# Two Helices Against a Greasy Groove: Notes on a Minibinder Interface

An arginine stands out on this target: a positive charge among mostly greasy helical residues, where a binder can offer it an acid or a backbone hydrogen bond. The target is ketosteroid isomerase homolog, and the sequence shown may be one domain of it. The binder is a 69-residue minibinder. Structures and outcomes alike were computed, not measured: each reported effect rests on how a structure prediction model scored the interface.

Target sequence: MMQSTATSDHISSSEAATLERFIHVYQALRKDNLDTLDTIYSHDVVFEDPAHRIEGYDNLARYFDTMYTNVTDCRFEIHDHAVNGDIAFISWTMTLSHPKLEGGAERAVKGCTKLGLKEGRVVMHRDFFDLGEMLYEALPVLGSAVKMIKKRLGQ

Starting binder sequence: SRQEQLQRIANYLGHAKLFRSLYNIMVRLAREAGGNVTPEEAETIRQTREVADGFERRYKRAVREFMAQ

Predicted starting complex, target first:
Amino acid sequence: MMQSTATSDHISSSEAATLERFIHVYQALRKDNLDTLDTIYSHDVVFEDPAHRIEGYDNLARYFDTMYTNVTDCRFEIHDHAVNGDIAFISWTMTLSHPKLEGGAERAVKGCTKLGLKEGRVVMHRDFFDLGEMLYEALPVLGSAVKMIKKRLGQ
Amino acid sequence: SRQEQLQRIANYLGHAKLFRSLYNIMVRLAREAGGNVTPEEAETIRQTREVADGFERRYKRAVREFMAQ
Repeated sequence: MMQSTATSDHISSSEAATLERFIHVYQALRKDNLDTLDTIYSHDVVFEDPAHRIEGYDNLARYFDTMYTNVTDCRFEIHDHAVNGDIAFISWTMTLSHPKLEGGAERAVKGCTKLGLKEGRVVMHRDFFDLGEMLYEALPVLGSAVKMIKKRLGQ
Repeated sequence: SRQEQLQRIANYLGHAKLFRSLYNIMVRLAREAGGNVTPEEAETIRQTREVADGFERRYKRAVREFMAQ
């Protein structure tokens, strides 16, 4: 028998382990542990969201420092996720509060992220949120697609 | 504003590419299974295509409107 476990594990294990570590770090992320982000991003990462394009981990770390300075609390919950080759998809809810917004009440922002993976690290991170009601209404379809992909790939 | 229009164009394109990518992966997986998908999976594939197509149409319209100014 010449079948190798590497073929099956490579499709789901290396990239899947990278995604699992990303999820773990983000769901534990708080103002006082932002340095854990250096365990999931490459030094030359490109990070984009609707308002920003950030190149390089040092710049990304400063961006996160600034963002967490401006909020009382910010937490992430990741819902659906799947990886196909070196590309991963996740859906999430970010809950945040700021003392100068609505008397400090918590607010929730839903979105999704596309990740590019290389050598056990995230090299590309693209967030999608705050893009009007059309994306918001499409998020359930994205969730269903991610679930199907995850199931069919044995993740 | 003109800057807001350009941002909307970029967002529609990004959304279209995201859902097209998901659609293409699902179609490949269905093809590898010999077309053996559940009715639920078939519906998900169809809905994902429709979402991608919808964002592509919005992108094209937004570009046309921007260029017509």

The arginine is target R152. In the starting model, binder E41 formed a salt bridge with it, and the backbone of binder N36 hydrogen-bonded to it. Around it, target A138, L142, A145, I149 and L153 offered greasy surface, while F89 and F128 added aromatic rings from the strands. Binder helix 1 supplied most of the contacts and helix 2 the rest. Each candidate below was compared with the working design, the best so far.

## The greasy face of helix 1

The first candidate carried F19L + M26F, both on helix 1. It was predicted to bind far more weakly, and the working design stayed as it was. F19 had packed against target A138 and L142, and M26 against A145, M148 and I149. The edited model gave no dependable pose, so its new contacts cannot be read. One possible reason is that the edits changed side-chain size at two packed positions, but the pair cannot be separated.

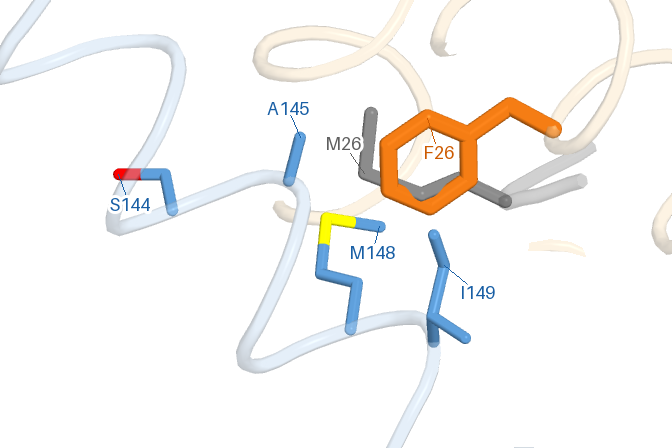
Close-up of M26F near target S144, A145, M148 and I149, with the old side chain in gray, the new one in orange and the target's residues in blue. Here and below, any dashes link polar atoms that lie close in one sampled model; some don't hold up in repeat predictions, and the text doesn't count them.

The next candidate, N11D + H15N, changed two residues nearer the start of helix 1. It ranked far lower, so neither edit was kept. N11 had packed on target L131, and H15 on F128, L131 and L135. Again the model settled on no trustworthy arrangement. An acid and a smaller polar side chain probably suited these greasy neighbors poorly, though either edit could have done the damage.

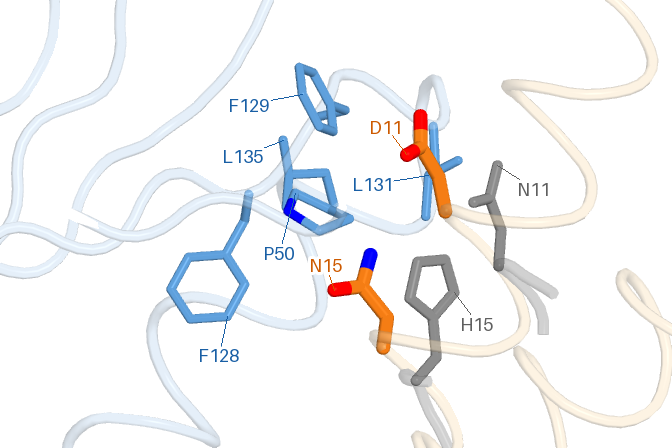
Close-up of H15N and N11D with target P50, F128, F129, L131 and L135.

F19Y + T44S followed, one edit on each helix. This candidate was expected to be about as strong a binder as the working design, which was left unchanged. Y19 kept the contacts with target A138 and L142, added V141, and hydrogen-bonded to the backbone of A138. S44 hydrogen-bonded to target S144 in place of T44's packing on S144 and A145. Tyrosine keeps an aromatic ring, which may be why the position tolerated it. Elsewhere, Q7 lost its hydrogen bond to the backbone of P50.

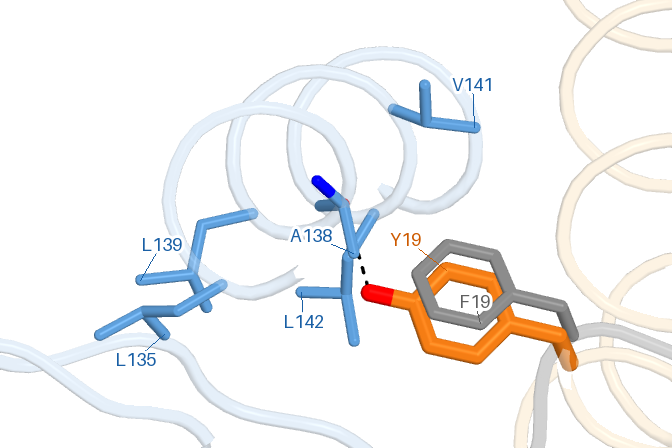
Close-up of F19Y with target L135, A138, L139, V141 and L142.

## From the first turns of helix 1 to the loop

Y12R + K17Q came next, and it came out ahead in the prediction. Both edits were carried forward. Y12 had made no steady target contact; R12 packed on target E133 and formed a salt bridge with it, a natural pairing of opposite charges. Residue 17 touched nothing steadily before or after. The new salt bridge may explain the gain, but K17Q was never tested alone.

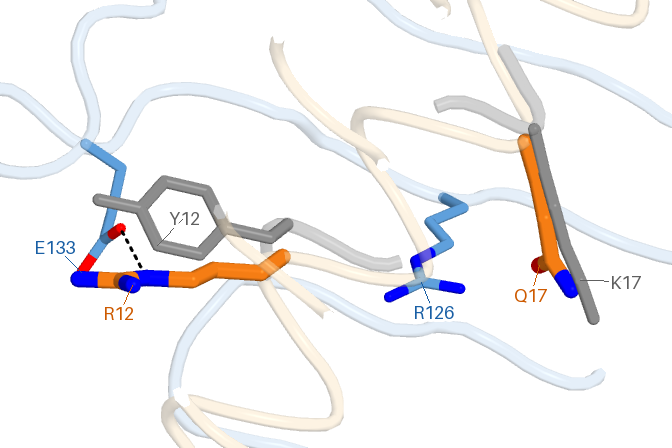
Close-up of Y12R and K17Q with target R126 and E133.

A10P + L22Y was then tried on this new working design. The candidate was predicted to bind far more weakly and was set aside. A10 had made a backbone hydrogen bond to target R126, while L22 had packed on F89, L142 and A145. No reliable pose emerged. Proline lacks the backbone hydrogen that a helix normally uses, so A10P is a plausible culprit, but the bulkier, more polar tyrosine may have contributed.

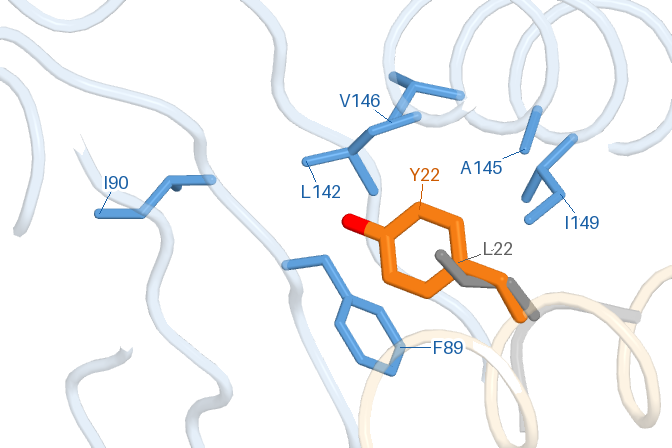
Close-up of L22Y with target F89, I90, L142, A145, V146 and I149.

H15L + N36A paired a helix 1 edit with one in the loop. It ranked higher, and both edits joined the working design. H15 had packed on target F128, E133 and L135; L15 kept only F128. A36 retained the backbone hydrogen bond to target R152, which does not depend on the asparagine side chain. Greasy leucine probably suits F128 well, but the pair leaves the credit shared.

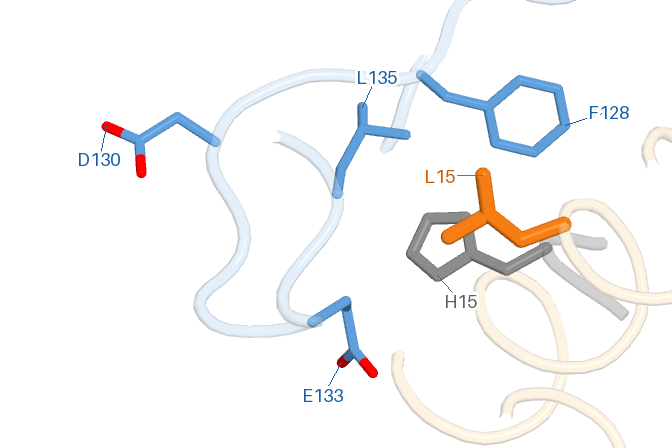
Close-up of H15L with target F128, D130, E133 and L135.

L29F was tested alone, near the end of helix 1. It came out far behind in the prediction and was not kept. L29 had packed on target I149 and L153, with a backbone hydrogen bond to R152. The phenylalanine version produced no pose worth reading. Here the loss belongs to one edit, and the larger aromatic side chain was probably too bulky for the space leucine had filled.

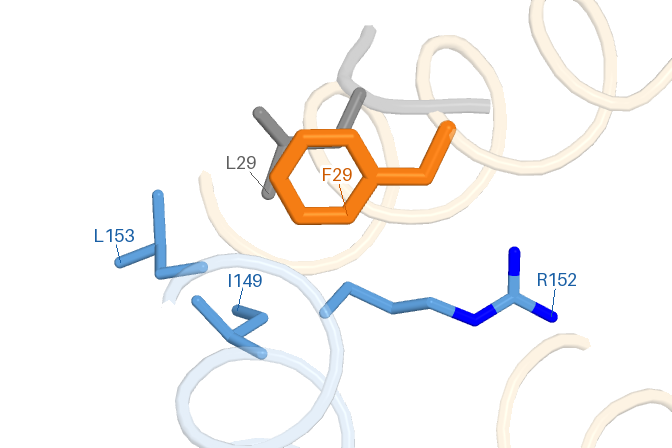
Close-up of L29F with target I149, R152 and L153.

## The M134 edge and the P50 loop

R12Y put tyrosine back at position 12 while keeping Q17, L15 and A36. It was predicted to bind far more tightly and became the working design. By this stage R12 no longer held a steady target contact, whereas Y12 packed on target M134. An aromatic side chain against a greasy methionine is a reasonable explanation. As a lone edit, it shows that tyrosine was preferred over arginine in this version of the binder, whatever Y12R had contributed earlier.

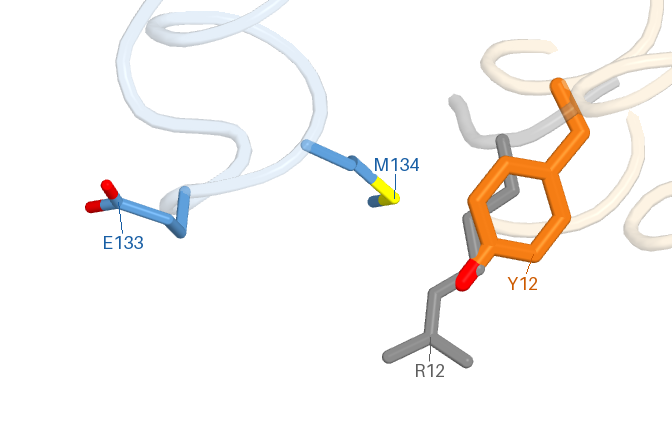
Close-up of R12Y with target E133 and M134.

N11D + T44I returned to two positions already seen. The candidate was expected to be a far weaker binder, and the working design held. N11 had hydrogen-bonded to the backbone of target P50 and to R126, and had packed on P50 and L131. D11 gained a salt bridge with R126 but kept only the packing on L131. I44 still packed on S144 and A145. Losing the P50 contacts may have outweighed the added charge pairing, though T44I could share the blame.

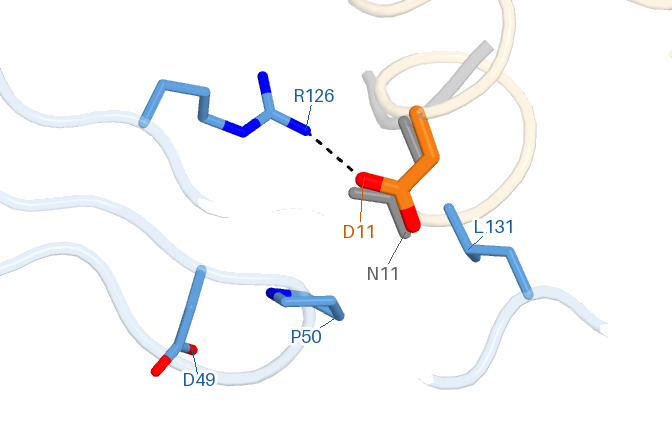
Close-up of N11D with target D49, P50, R126 and L131.

Q7I + A10Q changed the first turns of helix 1. It ranked level with the working design, and neither edit was adopted. Q7 had packed on target A51; I7 made only a slight contact with P50. Residue 10 had no more than a light touch on R126, as alanine or as glutamine. Such thin contacts may be why the pair made little difference.

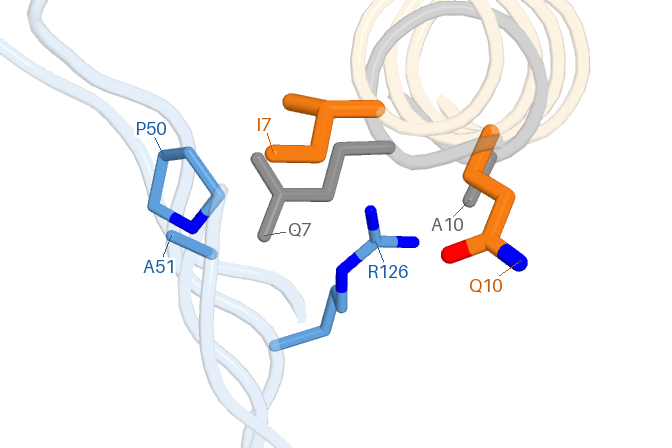
Close-up of Q7I and A10Q with target P50, A51 and R126.

## The strand side: F89 and F128

L15A + L22A trimmed two leucines on helix 1. The candidate ranked lower, and both leucines stayed. A15 still packed on target F128, but A22 kept F89 while losing L142 and A145. L18 picked up C112 and L142, which evidently did not make up the difference. The smaller alanines probably left greasy surface less well covered, without showing which trim cost more.

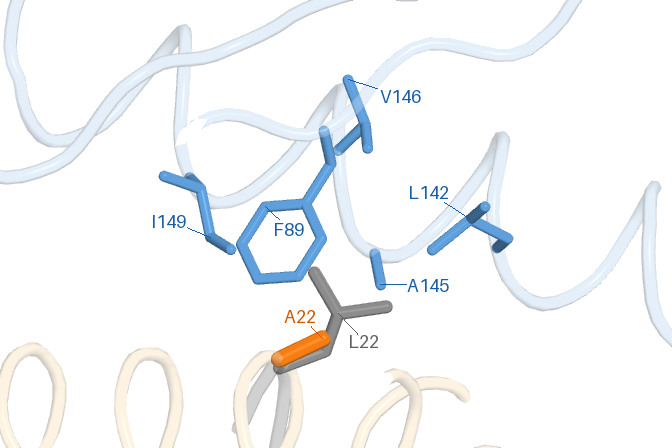
Close-up of L22A with target F89, L142, A145, V146 and I149.

Y12M + L18V kept both positions greasy. It was predicted to bind more weakly, so the working design did not change. M12 still packed on target M134, and V18 still packed on F89, K114 and F128. The listed contacts therefore do not explain the drop. Lost aromaticity at 12 or reduced size at 18 may matter, but neither was isolated.

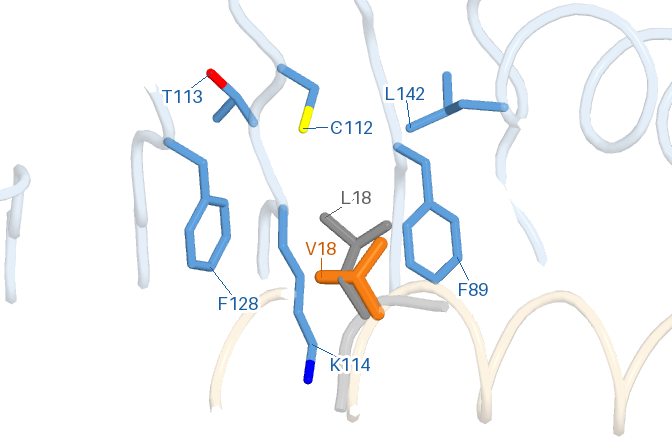
Close-up of L18V with target F89, C112, T113, K114, F128 and L142.

Y12H + E32D came out even with the working design in the prediction, and was not carried forward. H12, like Y12, packed on target M134. Residue 32 had no steady target contact in either form. Histidine is also aromatic, which may explain why it was tolerated here.

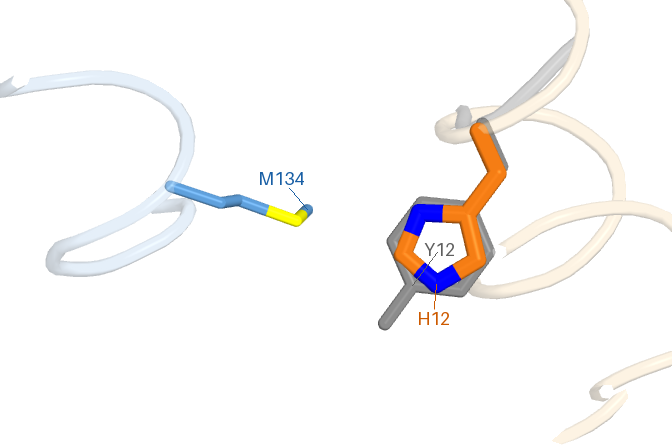
Close-up of Y12H with target M134.

## Polar anchors and both helices

N11I + I45W edited one residue on each helix. The candidate was predicted to bind far more weakly, and both edits were dropped. N11 had its hydrogen bonds to target R126 and the P50 backbone; I45 had packed on M148. No firm pose was recovered. Isoleucine's side chain cannot hydrogen-bond, a likely cost at 11, while tryptophan's extra bulk may have hurt at 45.

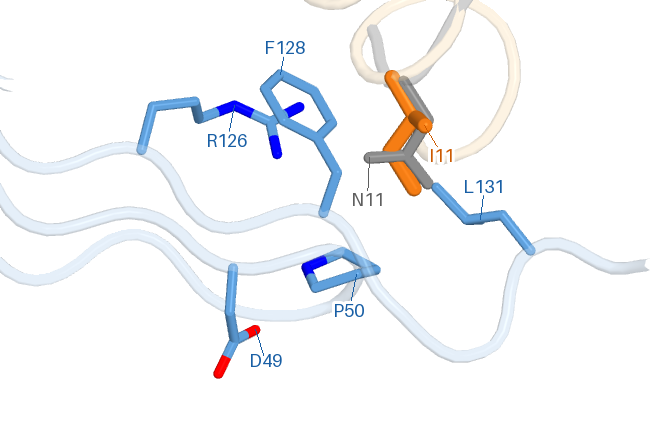
Close-up of N11I, laid onto the earlier design's pose, with target D49, P50, R126, F128 and L131.

F19P + R28Q ranked far lower and left the working design untouched. F19 had packed on target A138, V141 and L142, and R28 had hydrogen-bonded to N84. The binding pose could not be read with any confidence. Proline removes the aromatic ring and tends to disrupt a helix, so it is a strong suspect, but R28Q came with it.

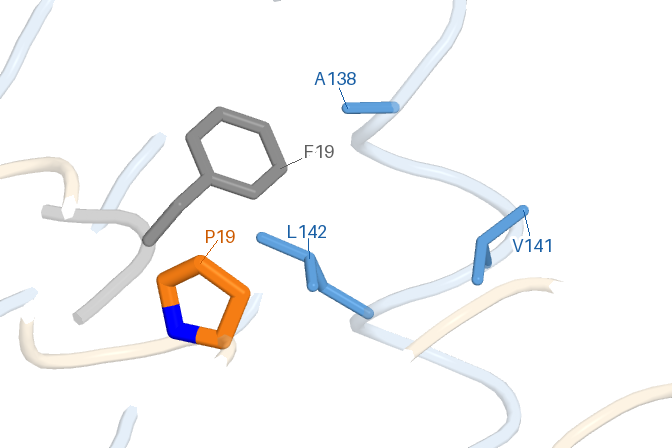
Close-up of F19P with target A138, V141 and L142.

I25L, a lone edit, was expected to be a weaker binder, and isoleucine was retained. I25 had packed on target N84, F89 and I149; L25 lost F89. Contacts from Y12 to M134 and from F19 to V141 also disappeared. The two side chains are equally greasy and equal in size, so the difference in shape probably mattered.

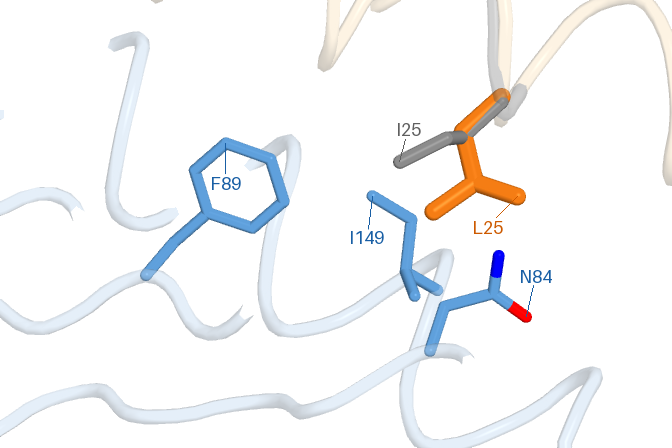
Close-up of I25L with target N84, F89 and I149.

R28Q + F55Y again combined the two helices. It came out far behind in the prediction, and neither edit was kept. Q28 lost the hydrogen bond to target N84 and made no steady contact. Y55 kept its packing on M134 and A138 and gained a hydrogen bond to the backbone of M134. Losing the positively charged arginine may explain the fall, though F55Y was not tested separately.

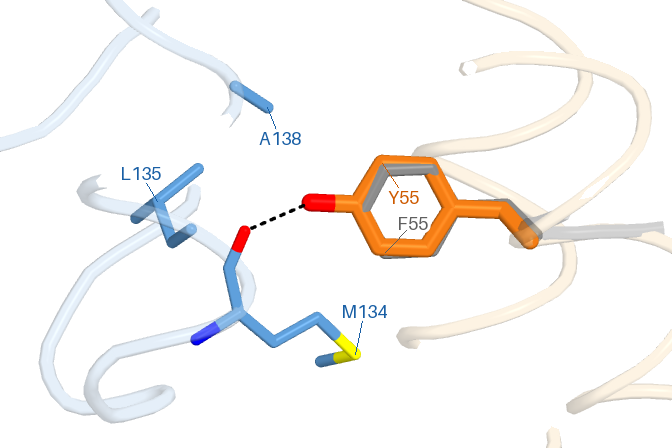
Close-up of F55Y with target M134, L135 and A138.

The best design overall was therefore the one reached with R12Y. Relative to the start it carries H15L + K17Q + N36A, with Y12 restored, and it is predicted to bind far more tightly than the starting design.

Best binder sequence: SRQEQLQRIANYLGLAQLFRSLYNIMVRLAREAGGAVTPEEAETIRQTREVADGFERRYKRAVREFMAQ

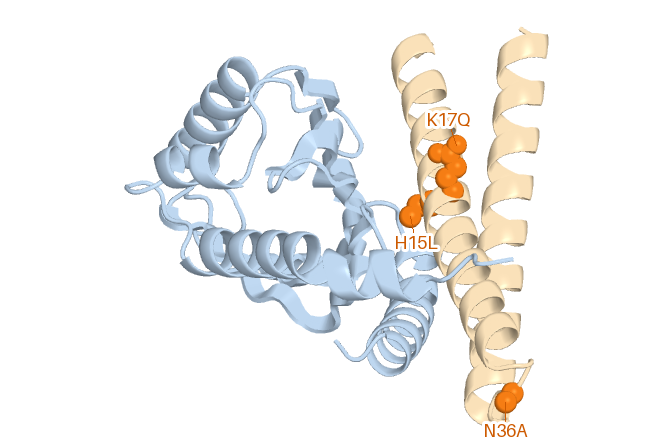
The whole final complex, with the target in pale blue, the binder in pale orange and the side chains that differ from the start as orange spheres.

## What this target wants from a binder

The predictions favor a greasy helix 1 fitted closely to the target. Position 19 favors an aromatic side chain against A138 and L142: tyrosine held level in its pair, while leucine and proline appeared only in losing pairs. Leucine at 22 spans F89, L142 and A145, and both replacements tried there came in losing pairs. The lone edits give firmer guidance: keep isoleucine at 25 and leucine at 29. At 12, tyrosine beat arginine directly, and histidine held level in its pair. Leucine at 15 suits F128, though its gain was shared with N36A.

Polar side chains have specific places. Asparagine at 11 serves P50 and R126, and every candidate that replaced it fell far behind, always with a second edit present. Arginine at 28 reaches N84, with the same caution. E41 pairs with R152 in the model but was never varied. The loop backbone at 36 can also reach R152 without an asparagine side chain.

The predictions advise against extra bulk at 29, and they cast suspicion on proline within helix 1. They also warn that a new salt bridge may not repay lost contacts, as N11D + T44I suggested. Where edits traveled together, the lesson remains provisional until each is tested alone.